Designing a nanobody against a NIPSNAP domain protein

The target is a NIPSNAP domain-containing protein from a Chloroflexota bacterium.

Target sequence: MIAVMVTQVRIYTVNGGMLDSWIKHFNEKIVPTSAKYGVRVVGAWVNRPQNEFIWVRTFENEDTLKKYEESPERAAYLPVNRQHLAKTEVRNVEEALLALA

Starting nanobody (VHH): QVQLQESGGGLVQAGGSLRLSCAASGRTYLLNLVGWFRQAPGKEREFVAAINRDEGSTYDADSVKGRFAISRDNAKNTVYLQMNSLKPEDTAVYYCAARESYTEDDITGGYDYWGQGTQVTVSS

In silico complex, binder last:
Amino acid sequence: MIAVMVTQVRIYTVNGGMLDSWIKHFNEKIVPTSAKYGVRVVGAWVNRPQNEFIWVRTFENEDTLKKYEESPERAAYLPVNRQHLAKTEVRNVEEALLALA
Amino acid sequence: QVQLQESGGGLVQAGGSLRLSCAASGRTYLLNLVGWFRQAPGKEREFVAAINRDEGSTYDADSVKGRFAISRDNAKNTVYLQMNSLKPEDTAVYYCAARESYTEDDITGGYDYWGQGTQVTVSS
Repeated sequence: MIAVMVTQVRIYTVNGGMLDSWIKHFNEKIVPTSAKYGVRVVGAWVNRPQNEFIWVRTFENEDTLKKYEESPERAAYLPVNRQHLAKTEVRNVEEALLALA
Repeated sequence: QVQLQESGGGLVQAGGSLRLSCAASGRTYLLNLVGWFRQAPGKEREFVAAINRDEGSTYDADSVKGRFAISRDNAKNTVYLQMNSLKPEDTAVYYCAARESYTEDDITGGYDYWGQGTQVTVSS
């Protein structure tokens, strides 16, 4: 049975002067918590002139996402996210890099 | 596919309260913003309130601010609209709507999924 992955592009505008603090927080809290609950971080990038942080995550199904979303670790770091982030955008995306048959 | 089903509408006297429910089913993990709209006879459909998935940030139309409160139960895939201090002007069909995208710049448009609507009638 092939798992159907859900992939999201997440685009954050970080508050002025807080991009390096955000990168530290992301790597120390968000990445390990994501991994613990089966939410894979595909990549993360910054656009420093615009104070943007862009990342992609993927997860298998509803149960995976719900367990992550309800986790005590996520609840604990949400206030820190609010302190750093001025704007958020989320898009569900489909794989477009096709495997050769 | 996502399906939305509203419930909780009815007849209520001015000053009263109702709570609307919107139960989501199907691939609900695709939804990043859920909202309520309403349409009175002869008027355009208007935005009432919305709640995002990540932080549970809420957005209210000015006409209902302080009287209506949107909330969410993630375990039940259900979003609620608590309507207090109801006025005859709140009489409308209320629609639950949801979309897969989220941006704070536009929370009133681009909804992908719509429920059938539930009637709320507020008498004087």

The site combines strands and helices. The target's strand from Ala86 to Asn92 meets the binder's CDR3 loop, its Val6 and Glu62 meet CDR1, and its charged Arg10, Glu69, Arg74 and Arg82 meet CDR2. Numbering is sequential along each chain, without an antibody scheme.

All structures and binding effects here are computed rather than measured. Each candidate changes the reference, meaning the best binder so far, and is compared with it.

Problem 1. Would L30N, D54E, S101A and D105F strengthen the binder's grip? Solution. No, the predicted grip is far weaker. In the reference, binder Asp54 and Asp105 form salt bridges with target Arg10 and Lys87. Glutamate lengthens the first acid and phenylalanine removes the second, but the candidate has no reliable pose to show which of the four changes matter.

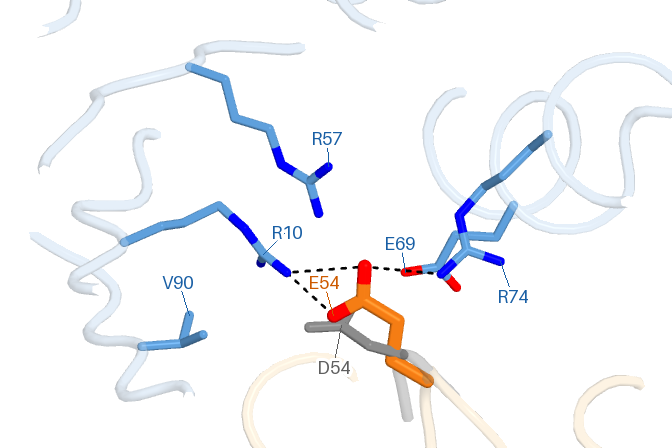
D54E near target Arg10, Glu69 and Arg74, with the old side chain gray, the new one orange and target residues blue. The close-ups each come from a single predicted structure, whose polar contacts are dashed; the discussion ignores those that don't recur across predictions.

Problem 2. Are R27S, T28S, D54L and Y102A likely to harm binding? Solution. Yes, severe harm is predicted. Binder Arg27 and Thr28 only graze the target, whereas Asp54 pairs with target Arg10 and binder Tyr102 rests against target Thr88 and Val90. Losing that charge and ring is a plausible cause, though the new contacts are uncertain.

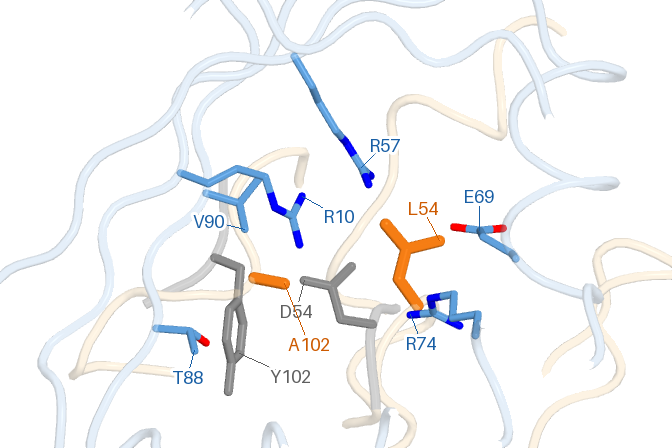
D54L and Y102A laid onto the reference pose, near target Arg10, Thr88 and Val90.

Problem 3. Is D54Y predicted to strengthen or weaken binding? Solution. To weaken it greatly. Binder Asp54 bridges to target Arg10 and makes a backbone hydrogen bond to Arg74; with tyrosine, the binder cannot be placed confidently. This single change suggests that a bulky, neutral ring suits the two arginines poorly.

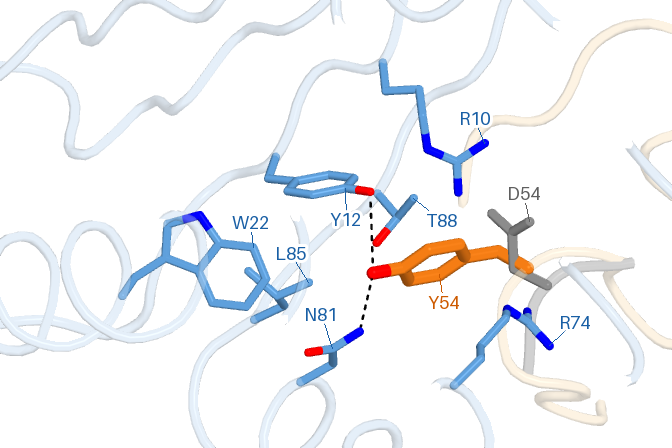
D54Y with target Arg10, Tyr12, Trp22 and Arg74.

Problem 4. What is the verdict on G26D, T28S, Y29L and E100W? Solution. Unfavourable, with far weaker predicted binding. Leucine replaces the binder ring that lies against target Val6 and Glu62, and G26D puts an acid near that same glutamate. Repulsion may contribute, but no dependable pose emerges to explain the result.

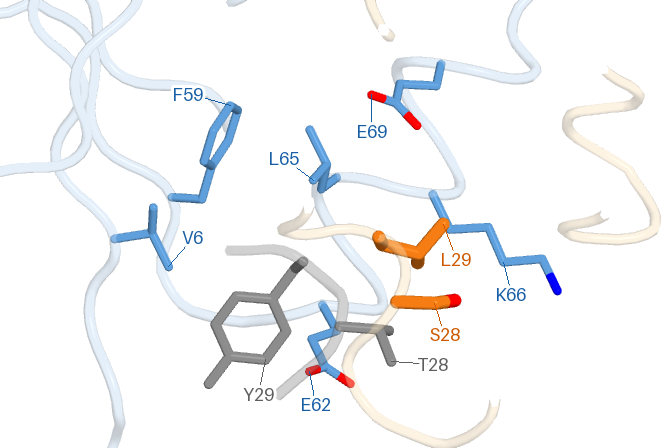
Y29L and T28S with target Val6, Phe59 and Glu62.

Problem 5. If Y29A goes into the binder, is the complex more or less stable? Solution. More stable, by prediction. Binder Tyr29 touches target Val6 and Glu62, while alanine touches Phe59 and Glu62 and makes a backbone hydrogen bond to the latter. Binder Thr28 and Glu100 gain bonds to target Glu62 and Asn92, although binder Asn77 loses one to Glu62. The smaller side chain may let CDR1 settle closer. This candidate becomes the reference.

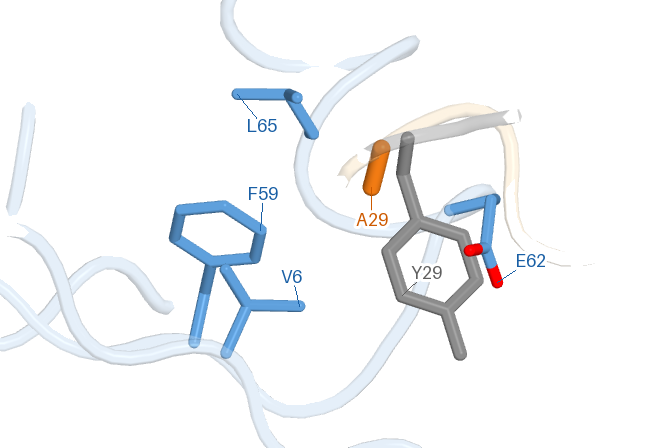
Y29A with target Val6, Phe59, Glu62 and Leu65.

Problem 6. Would G26D, L30Y, D54Y and D105Y tighten the grip? Solution. No, the modelled grip is far weaker. Tyrosines replace the binder acids paired with target Arg10 and Lys87, as well as the leucine against target Val6, and no trustworthy pose results. D54Y, harmful alone earlier, may be enough to explain this.

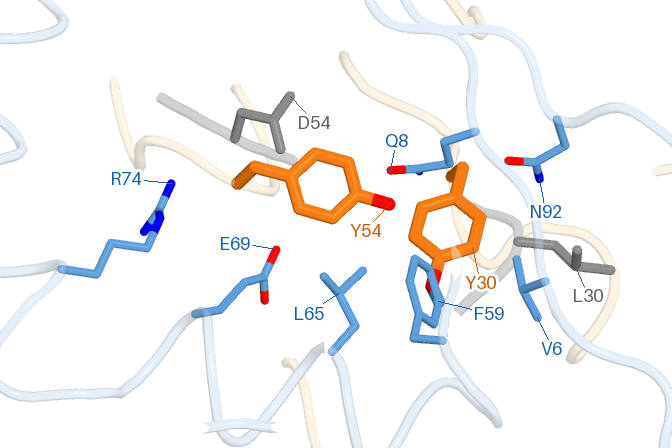
D54Y and L30Y with target Val6, Glu69, Arg74 and Asn92.

Problem 7. Are D54R, E55D, E104R and D105Y likely to be harmful? Solution. Yes, much weaker binding is expected. The four original binder acids meet target Arg10, Arg82 and Lys87. Turning two into arginines and neutralizing a third probably trades attraction for repulsion, though the candidate's placement is unresolved.

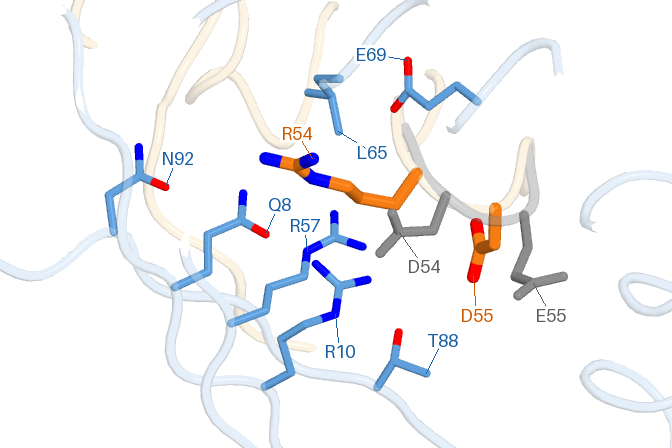
D54R and E55D laid onto the reference pose, near target Arg10, Arg57 and Glu69.

Problem 8. Is the G26Y, T28N, L30V and S101E candidate predicted to bind more strongly or more weakly? Solution. Far more weakly. Binder Tyr26 gains a hydrogen bond to target Glu62, binder Val30 trades target Val6 for Phe59 and Leu65, and binder Glu101 reaches target Arg91. However, binder Ala29 loses its contacts and position 28 loses its backbone bond. The new contacts apparently fail to repay this rearrangement of CDR1.

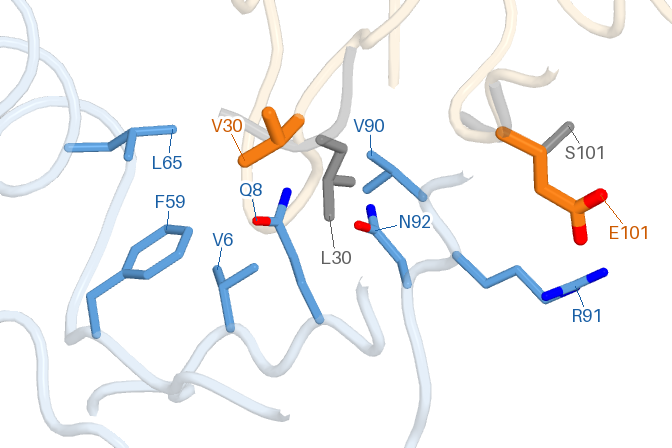
L30V and S101E with target Phe59, Leu65, Arg91 and Asn92.

Problem 9. What is the verdict on E55V? Solution. Unfavourable, with weaker predicted binding. Binder Glu55 in CDR2 forms a salt bridge with target Arg82. Valine leans on that arginine and bonds to it through the backbone, but the lost charge pairing seems to count for more. Binder Glu100 also loses its bond to target Asn92.

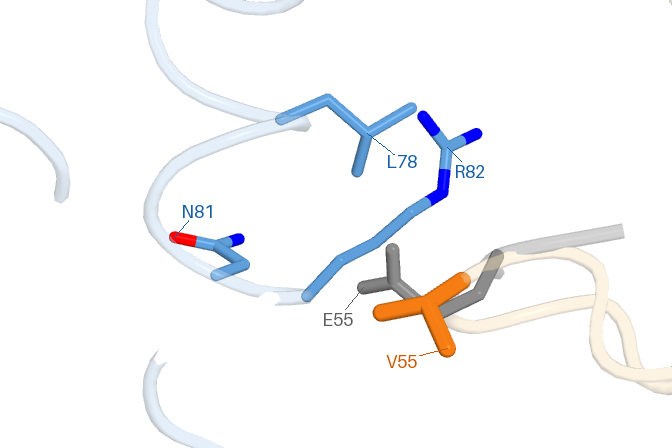
E55V with target Leu78, Asn81 and Arg82.

Problem 10. With T103V in the binder, is the complex more or less stable? Solution. About equally stable in the model. Threonine and valine have similar shapes and both rest on target Glu89, so the hydroxyl appears dispensable. Binder Glu104 gains a backbone-to-backbone bond with target Thr88 without evident benefit, and the reference stays.

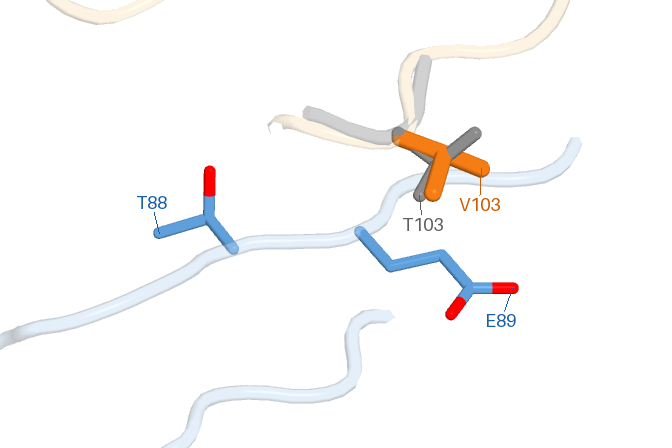
T103V with target Thr88 and Glu89.

Problem 11. Would D54W strengthen the grip? Solution. No, it weakens the predicted grip. The binder's tryptophan lies against target Leu65 and Glu69, giving up the aspartate's links to target Arg10 and Arg74. Neither that packing nor a new salt bridge from binder Arg27 to target Glu62 seems to compensate.

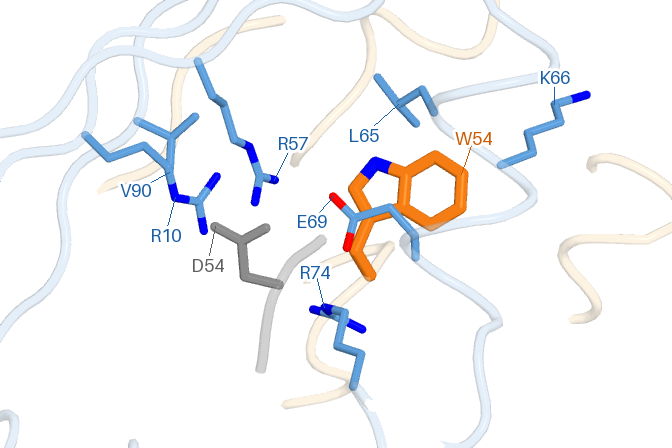
D54W with target Arg10, Leu65, Glu69 and Arg74.

Problem 12. Are T103V and E104T likely to harm binding? Solution. No, they are predicted to help. Like the glutamate, binder Thr104 touches target Lys87 and bonds to the Thr88 backbone; it also pairs backbone to backbone with Thr88. The gain comes despite binder Asp105 losing its bridge to Lys87. Since T103V alone is neutral and already brings that backbone pairing, E104T probably makes the difference, perhaps because threonine favours an extended backbone. Both changes enter the reference.

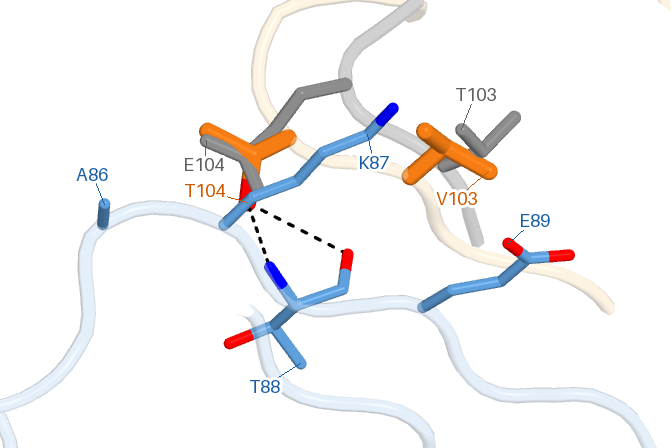
E104T and T103V with target Lys87, Thr88 and Glu89.

Problem 13. Are T28V, L30F, R53T and T104I predicted to strengthen or weaken binding? Solution. To weaken it sharply. The changes remove the binder arginine paired with target Glu69, enlarge the leucine against target Val6 and Asn92, and delete a hydroxyl beside target Thr88. Without a credible pose, their effects cannot be traced.

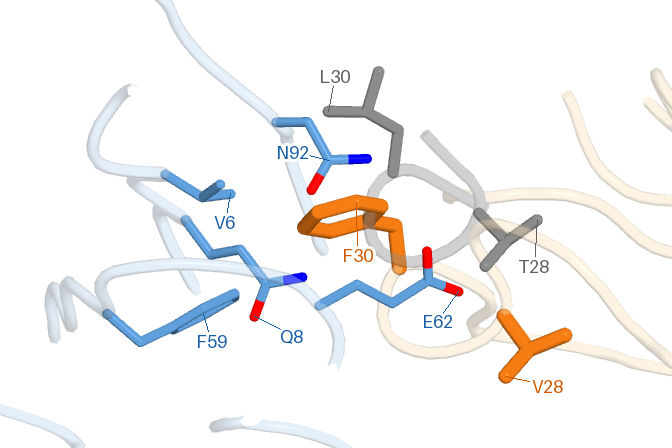
L30F and T28V with target Val6, Glu62 and Asn92.

Problem 14. What is the verdict on D54E and Y102H? Solution. Unfavourable, with far weaker computed binding. Binder Glu54 keeps the aspartate's contacts and adds a salt bridge to target Arg74. Binder His102 keeps the backbone bond with target Val90 but no longer touches Thr88. Lost packing or an overlong acid may matter, but the contacts do not explain so large a drop.

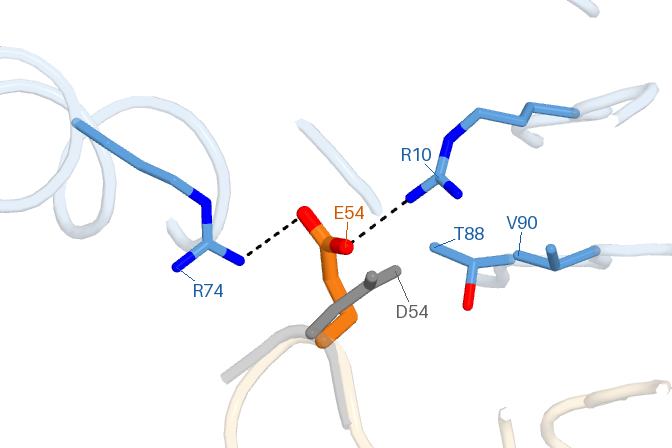
D54E with target Arg10, Arg74, Thr88 and Val90.

Problem 15. If D54W and Y102Q go in, is the complex more or less stable? Solution. Much less stable, as modelled. Binder Trp54 leaves target Arg10 and Arg74 for Leu65, Lys66 and Glu69. Binder Gln102 keeps its backbone bond, but its packing shifts from target Thr88 to Val90. D54W is unfavourable alone, and losing the tyrosine ring may add to the cost.

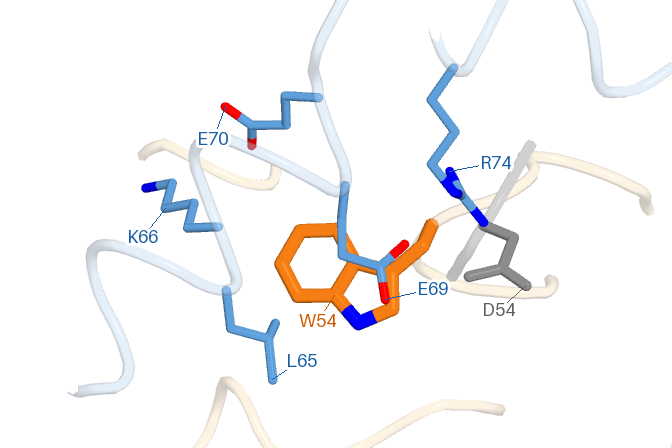
D54W near target Leu65, Lys66 and Glu69, with the old binder laid onto the new pose.

Problem 16. Would G26S improve the binder's hold? Solution. No, the predicted hold is weaker. Binder Gly26 only brushes target Glu62, and serine makes no lasting contact. Neighbouring Arg27 loses its contacts with target Val4, although hydrogen bonds appear elsewhere. Glycine's flexibility may help CDR1 take a suitable shape.

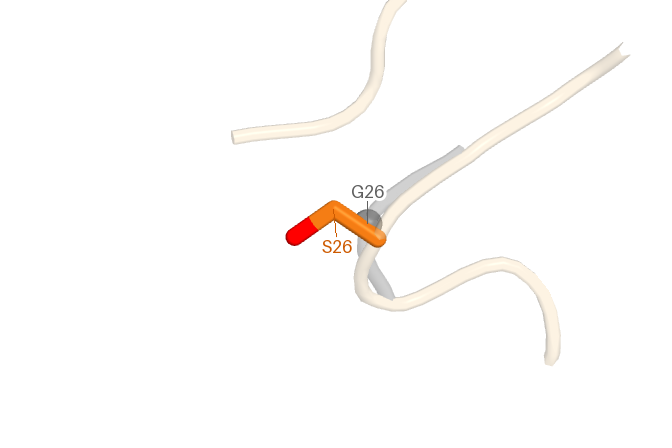
G26S, with no target residue close enough to be drawn.

Problem 17. Are A29F and N32L likely to be harmful? Solution. Yes, a large loss of binding is predicted. Binder Phe29 adds contact with target Val6, while binder Leu32 sits on target Val90 as the asparagine does. Binder Thr28 and Glu100 lose the bonds that arrive with Y29A. This points to bulk at position 29, though neither change is isolated.

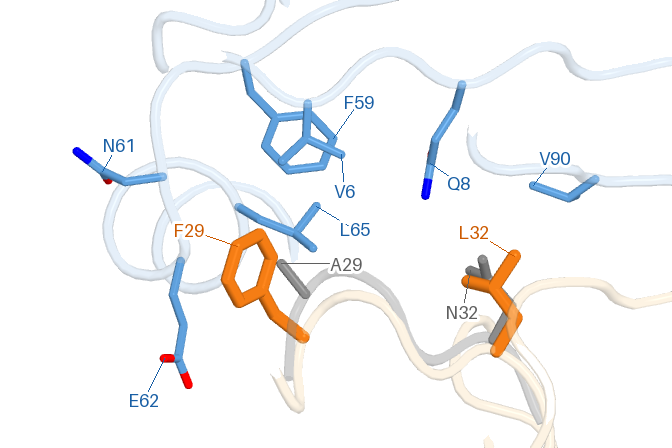
A29F and N32L with target Val6, Phe59, Glu62 and Val90.

Problem 18. Are N32L, V34M, S101F and G109S predicted to strengthen or weaken binding? Solution. To strengthen it. Binder Ser101 hardly reaches target Val90, whereas phenylalanine lies against target Arg91, and aromatic rings often pair well with arginine. Binder Leu32 offers target Val90 a nonpolar partner, and binder Glu100 gains a backbone bond to target Asn92. Binder Met34 and Ser109 make no persistent contact. Better packing is a plausible reason, but no single change can be credited. All four enter the reference.

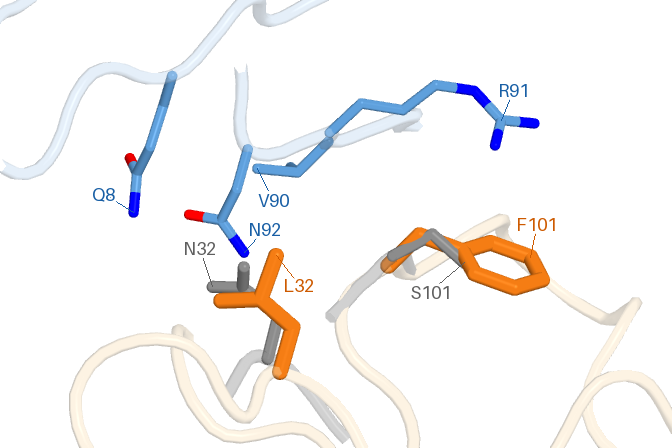
N32L and S101F with target Gln8, Val90, Arg91 and Asn92.

Problem 19. What is the verdict on F101S and Y102F? Solution. Unfavourable, with weaker expected binding. Binder Ser101 gives up the contact with target Arg91. Binder Phe102 keeps the backbone bond with target Val90 and gains contact with Thr88. This fits a useful role for the ring at 101, although the missing tyrosine hydroxyl could also matter.

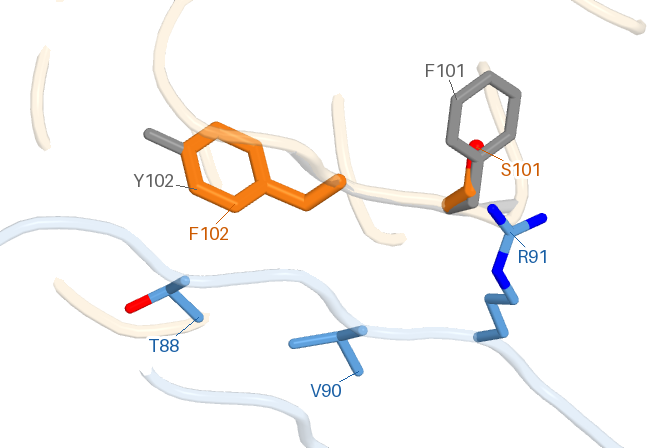
Y102F and F101S with target Thr88, Val90 and Arg91.

The best design is candidate 18, carrying Y29A, N32L, V34M, S101F, T103V, E104T and G109S. It is predicted to bind far better than the starting nanobody, with a confidently modelled interface.

Final sequence: QVQLQESGGGLVQAGGSLRLSCAASGRTALLLLMGWFRQAPGKEREFVAAINRDEGSTYDADSVKGRFAISRDNAKNTVYLQMNSLKPEDTAVYYCAAREFYVTDDITSGYDYWGQGTQVTVSS

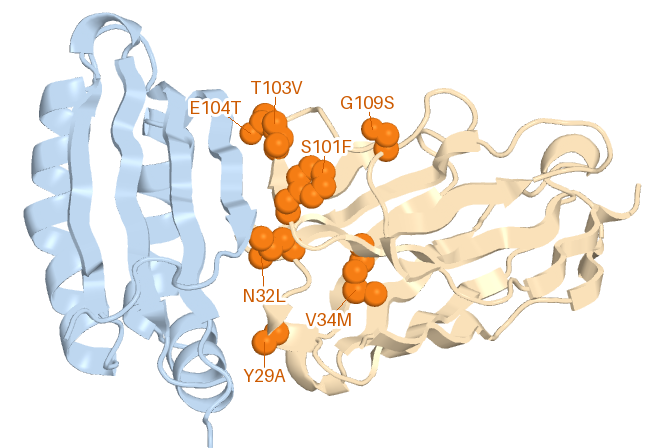
The final complex, with the target pale blue, the binder pale orange and side chains that differ from the start as orange spheres.

The predictions favour a CDR3 that follows the target strand, with backbone bonds from binder Glu100, Tyr102 and Thr104 to target Asn92, Val90 and Thr88. They favour threonine at 104, accept threonine or valine at 103, and support keeping tyrosine at 102. Phenylalanine at 101 against target Arg91 and leucine at 32 against target Val90 also belong to the best design, though positions 32, 101 and 102 are changed only in combinations.

In CDR2, the predictions favour the short acid Asp54 facing target Arg10 and Arg74, since every candidate that replaces it fares worse. They also support keeping binder Arg53 opposite target Glu69, and glutamate at 55. In CDR1, they favour a flexible Gly26, a small Ala29 beside target Glu62, and binder Leu30 against target Val6 and Asn92. They argue against bulky rings at binder positions 29 and 54, against stripping charges from CDR2, and against adding contacts at the expense of a loop's existing fit.